The target is a thioesterase from Alistipes.

Target sequence: MARTLTTSIQKRFSDIDPFQHVNNVSQQMYFDVGKMEYYEKILGADALLGDLRIVTVSTSTSYLGQVRMTDPVRITTTCERIGTKSLTLFQQMLVGEEVRSESRSVMVVFDFPNQCSRPVPDEWRRRLLAE

Starting nanobody, numbered sequentially like the target: QVQLVESGGGLVQAGGSLRLSCGASGTIFVVFYMGWYRQASGKQRELVASILRFGTIKYADSVKGRFTISRDNAKNTVYLQMNSLKPEDTAVYYCKAEVSSGYSTLAYWGQGTQVTVSS

All structures and binding outcomes here were computed, and none was measured.

The first variant changed the binder's Thr56 to Ile and Ser100 to Arg. Thr56, in CDR2, lay against the target's Glu40 and hydrogen-bonded to it through both backbone and side chain, while Ser100, in CDR3, only grazed the target's Met36. The complex was predicted to form less readily, and no reliable pose emerged. Losing the threonine hydroxyl may have hurt, but so may the bulky arginine.

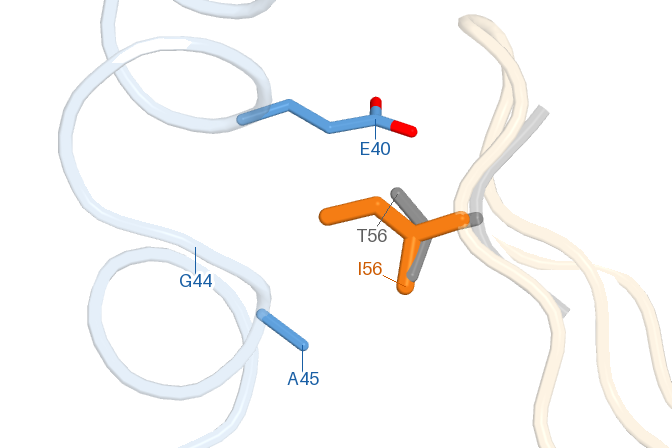
Thr56 to Ile near the target's Glu40, Gly44 and Ala45, with the old side chain gray, the new one orange and target residues blue. Throughout, dashed lines are the polar contacts of just the one model drawn; the text counts only contacts that most of the models share.

Next came Tyr33 to Arg, Thr56 to Gly and Ser100 to Ile. The binder's Tyr33, in CDR1, had rested on the target's Leu49. With these mutations, predicted binding was poorer than for the starting design. Arg33 hydrogen-bonded to the backbone of the target's Leu48 but sat near the target's Arg53, and Gly56 kept only the backbone bond to Glu40. Charge repulsion and the missing hydroxyl probably outweighed Ile100's new contacts with the target's Asp32 and Met36.

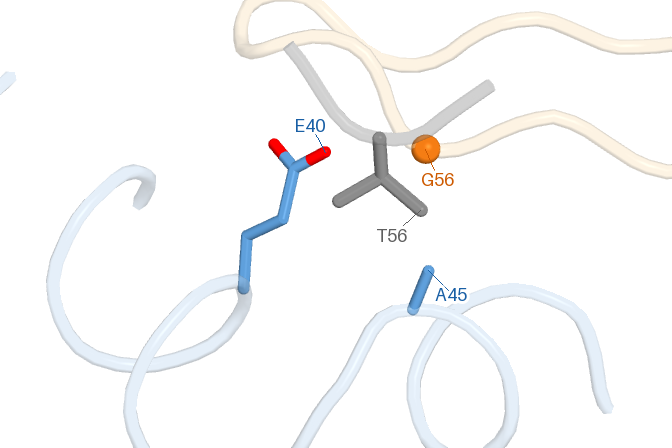
Thr56 to Gly beside the target's Glu40 and Ala45.

Another variant combined Leu52 to Asn, Glu98 to Leu and Tyr103 to Leu. The binder's Leu52, in CDR2, nestled against the target's Glu40, Ala45 and Leu49. In CDR3, Glu98 brushed Leu49, and Tyr103 brushed the target's Val55 and Thr56. This variant was predicted to bind far less tightly than the best design so far, and it found no convincing pose. Polar asparagine seems a poor match for a largely greasy patch, though any of the mutations could be responsible.

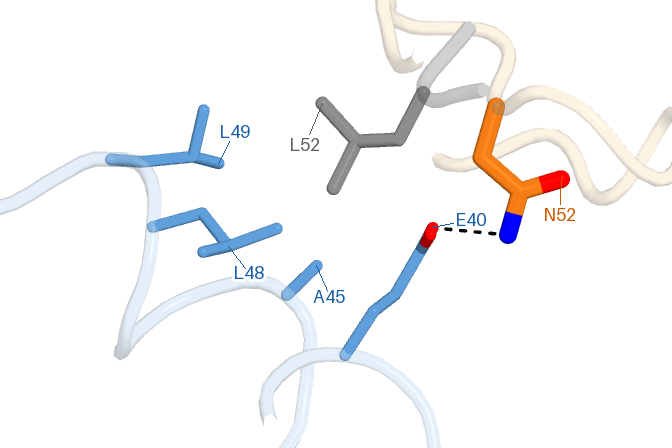
Leu52 to Asn among the target's Glu40, Ala45, Leu48 and Leu49.

The binder's Thr56, hydrogen-bonded to Glu40, was then changed to Asp on its own. Carrying this mutation, the binder had a much weaker modelled interaction and no dependable pose. Aspartate likely swapped a hydrogen-bond donor for a negative charge beside the glutamate. As with Ile and Gly, the hydroxyl was gone.

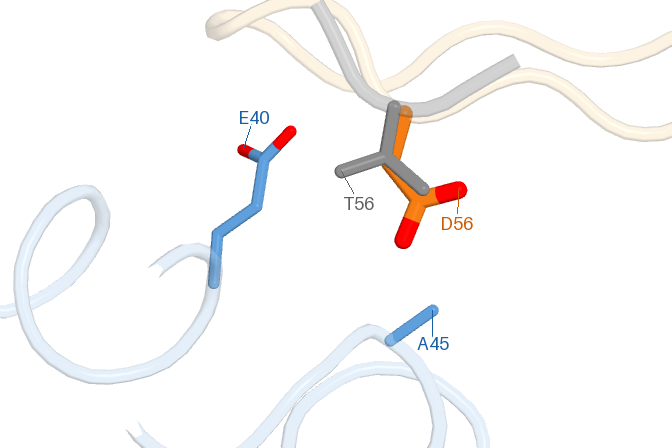
Thr56 to Asp next to the target's Glu40 and Ala45.

Tyr33 to Gln and Leu52 to Tyr altered two binder residues that both touched the target's Leu49. On the prediction, I'd call this pair a heavy loss for binding. The model could not place the binder with confidence, perhaps because both mutations added polarity around a hydrophobic side chain.

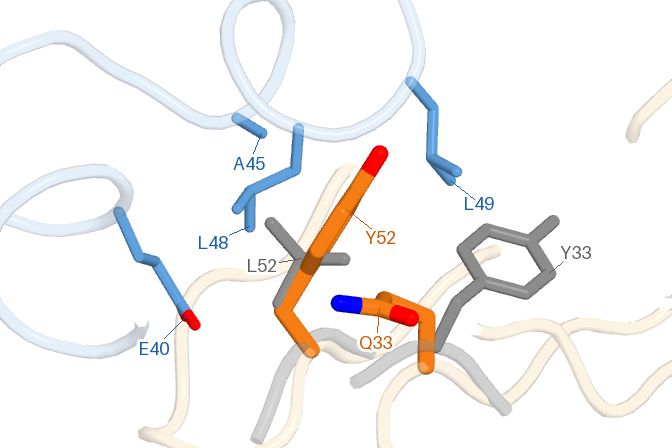
Leu52 to Tyr and Tyr33 to Gln with the target's Glu40, Ala45, Leu48 and Leu49.

A related variant combined Tyr33 to Arg and Leu52 to Tyr with Arg53 to His. The binder's Arg53 had only skimmed the target's Val33 and Glu40. Computed binding was much weaker, with no trustworthy pose. Polar groups around Leu49 were again a plausible cause, although the histidine's effect could not be separated out.

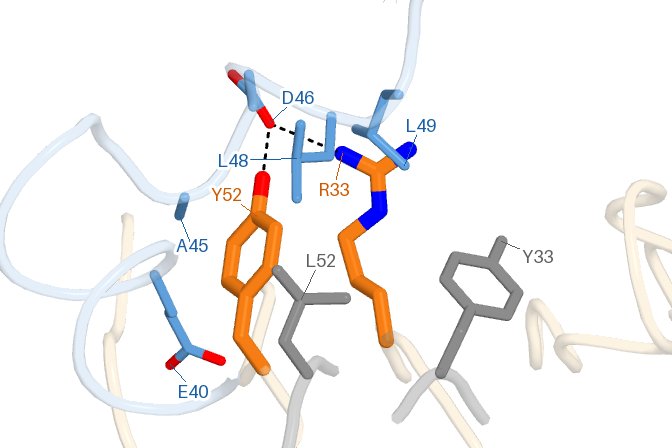
Leu52 to Tyr and Tyr33 to Arg near the target's Glu40, Ala45, Asp46, Leu48 and Leu49.

Still on the starting design, Ile28 to Thr was paired with Leu52 to Phe. Ile28, in CDR1, had leaned on the target's Met29, and Leu52 on Glu40, Ala45 and Leu49. The complex was predicted to form far more readily, making this the best design so far, and both mutations were carried forward.

Phe52 kept leucine's contacts and also reached Leu48, while Thr28 made a backbone hydrogen bond to the target's Arg12. Nearby, the binder's Thr56 settled against Ala45, and its Lys58 touched Leu49 and formed a salt bridge with the target's Asp46. A larger, wholly nonpolar side chain probably filled the patch better, though Thr28 may share the credit.

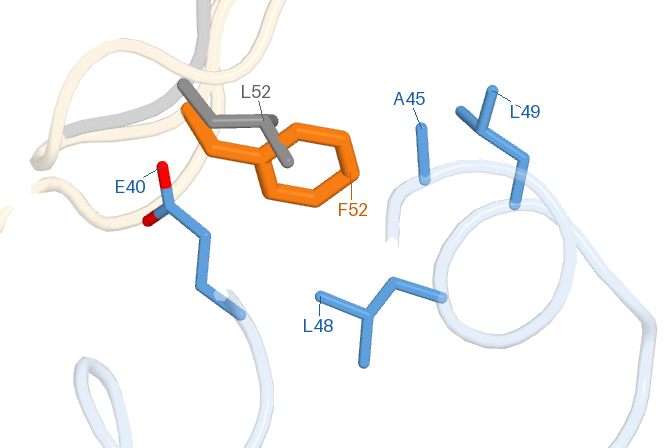
Leu52 to Phe against the target's Glu40, Ala45, Leu48 and Leu49.

The next mutations were Phe54 to Lys and Gly55 to Leu, both in CDR2. The binder's Phe54 lay across the target's Thr7, Val33, Met36, Glu37 and Glu40, and both residues made backbone hydrogen bonds to Glu40. Binding was expected to be far poorer with these changes, and no credible pose appeared. Despite the nearby glutamates, lysine may not replace a broad ring, and leucine may have strained a turn suited to glycine.

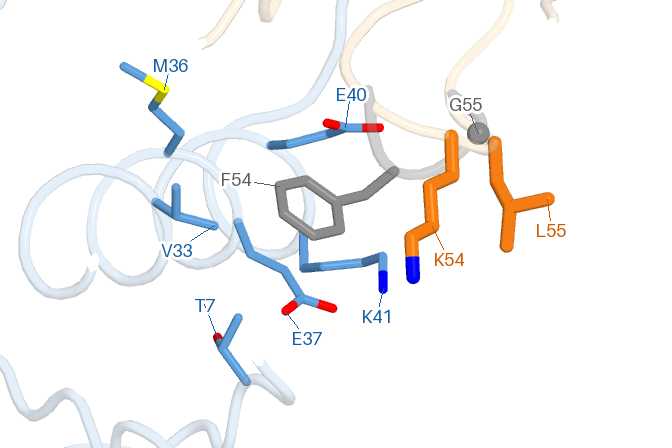
Phe54 to Lys and Gly55 to Leu, overlaid on the earlier pose, with the target's Val33, Met36, Glu37 and Glu40.

Phe52 to Tyr was then tried with Glu98 to Pro and Tyr103 to Arg. In the best design so far, Phe52 covered the Leu48 and Leu49 patch, Glu98 formed a salt bridge with the target's Arg53, and Tyr103 paired backbone to backbone with the target's Thr56. The variant was predicted to bind far less tightly.

The pose shifted, and Tyr52 gained a hydrogen bond to Asp46 but lost Leu48. Pro98 made no lasting contact, and Arg103 only grazed the target's Asp51 and Pro113. The lost salt bridge, a proline-stiffened loop or the added hydroxyl could each have contributed.

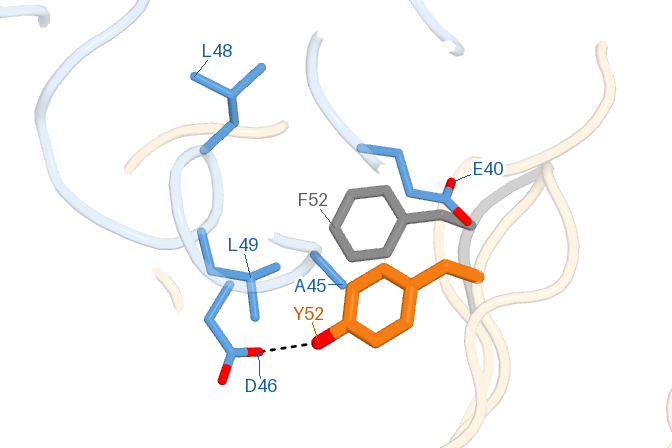
Phe52 to Tyr with the target's Glu40, Ala45, Asp46, Leu48 and Leu49.

Another variant returned Phe52 to Leu and changed Ser100, which now rested on the target's Met36, to Gly. With these mutations, the modelled interaction was much weaker than that of the best design so far. Leu52 fell short of Leu48, Gly100 had no steady contact, and the binder's Phe29 came off the target's Met29. Thr28 was still present, which hints that the ring at 52 mattered, although glycine may also have loosened CDR3.

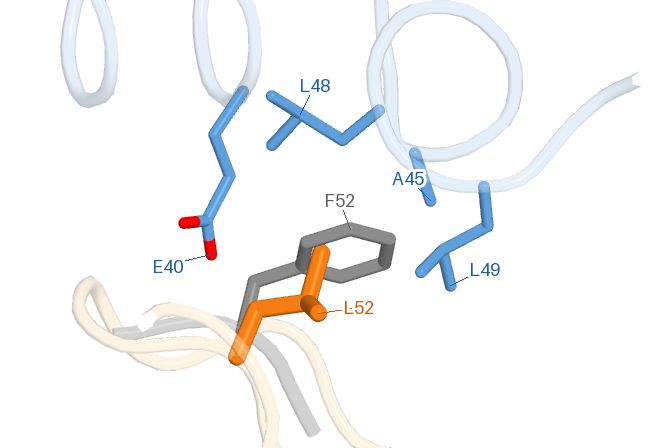
Phe52 to Leu beside the target's Glu40, Ala45, Leu48 and Leu49.

Val30 to Ile enlarged a CDR1 residue that lightly touched the target's Val33 and Met36. I'd call it neutral for predicted binding, and it was not kept. Ile30 pressed against Met29, Val33 and Met36, but the binder's Phe29 lost Met29, so gain and loss may have cancelled.

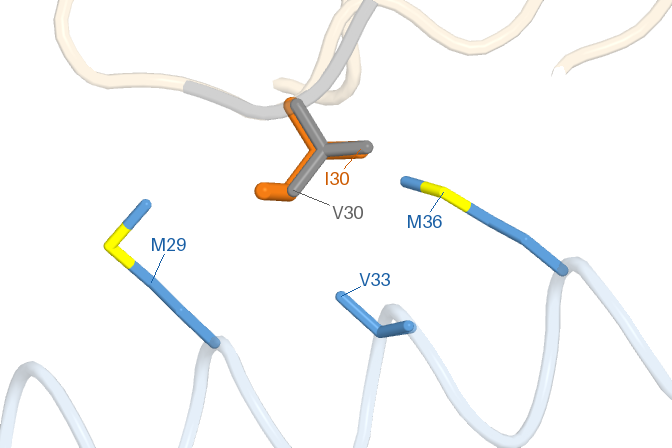
Val30 to Ile near the target's Met29, Val33 and Met36.

Tyr103 to Arg was then made alone, at the binder residue whose backbone paired with the target's Thr56. Computed binding was tighter, and this became the best design so far. Arg103 kept the pairing and added another hydrogen bond to that threonine, possibly securing CDR3 along the target's strand. Its earlier poor showing therefore probably reflected the mutations that accompanied it.

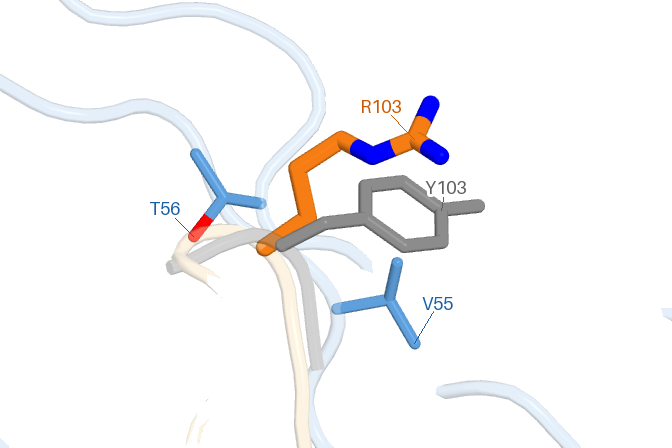
Tyr103 to Arg alongside the target's Val55 and Thr56.

With Arg103 in place, a variant combined Tyr33 to Leu, Phe52 to His and Phe54 to Lys. These binder rings had covered the target's Leu49, the patch around Leu48, and the surface around Met36, respectively. The complex was predicted to form far less readily, and no reliable pose was found. Giving up so much nonpolar surface at once was the likely problem.

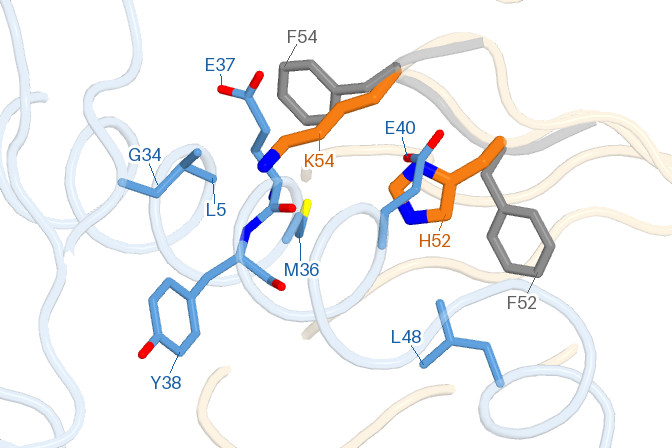
Phe54 to Lys and Phe52 to His, overlaid on the earlier pose, near the target's Met36, Glu37, Glu40 and Leu48.

Val30 to Ile returned alongside Phe54 to Trp and Ser101 to Thr. The binder's Val30 sat against Val33 and Met36, Phe54 spanned its patch from Thr7 to Glu40, and Ser101, in CDR3, had no stable contact. Predicted binding was better with these mutations, and all three entered the best design so far.

Trp54 lost Thr7 but kept the other contacts, and the binder's Arg53 gained a backbone hydrogen bond to Glu40. Ile30 touched only Val33, and Thr101 stayed clear of the target. The broader ring may have seated CDR2 better, but it was never tested alone, and the contacts do not clearly explain the gain.

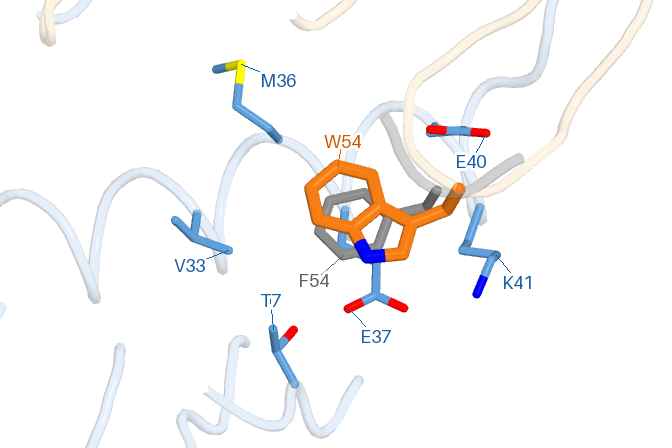
Phe54 to Trp over the target's Val33, Met36, Glu37 and Glu40.

Phe32 to Leu changed a CDR1 residue that lay against the target's Met36, Glu40 and Leu48. Carrying it, the binder had a far weaker predicted interaction than the best design so far. Leu32 reached only Met36. Although the binder's Glu98 gained contact with Leu49, its Arg53 lost the bond to Glu40, and Lys58 lost both Asp46 and Leu49. The ring apparently bridged the surface in a way that also supported CDR2.

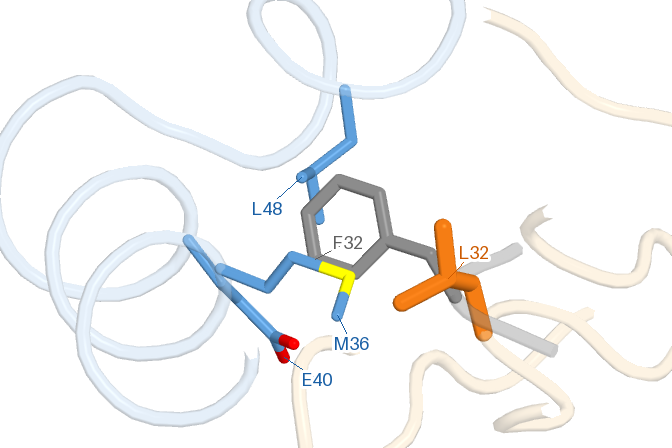
Phe32 to Leu with the target's Met36, Glu40 and Leu48.

The best design overall carried Ile28 to Thr, Val30 to Ile, Leu52 to Phe, Phe54 to Trp, Ser101 to Thr and Tyr103 to Arg. It was predicted to bind far better than the starting nanobody, with a confidently modelled interface.

Final sequence: QVQLVESGGGLVQAGGSLRLSCGASGTTFIVFYMGWYRQASGKQRELVASIFRWGTIKYADSVKGRFTISRDNAKNTVYLQMNSLKPEDTAVYYCKAEVSTGRSTLAYWGQGTQVTVSS

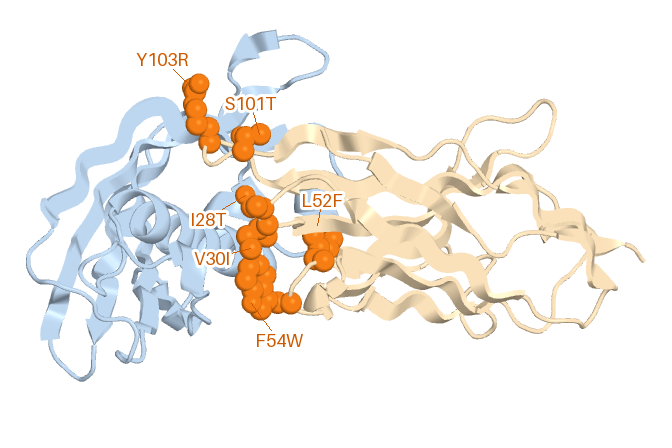
The final complex, with the target pale blue, the binder pale orange and side chains that differ from the start as orange spheres.

For this target, the predictions favor aromatic coverage of the helical surface from Val33 to Leu49. On the binder, that means Phe32 bridging Met36 and Leu48, Tyr33 on Leu49, Phe52 reaching both leucines, and Trp or Phe at 54 over Val33 and Met36. They also favor surrounding the target's Glu40 with hydrogen bonds from the CDR2 backbone and the binder's Thr56 hydroxyl. At the edges, the binder's Lys58 and Glu98 complement the target's Asp46 and Arg53, and Arg103 suits the strand at the target's Thr56.

The predictions argue against Asp at binder position 56 and against shrinking Phe32 to Leu. Less certainly, since these changes came in combinations, they disfavor polar or charged replacements at 33, 52 and 54, even tyrosine at 52, and the loss of Gly55 or Glu98.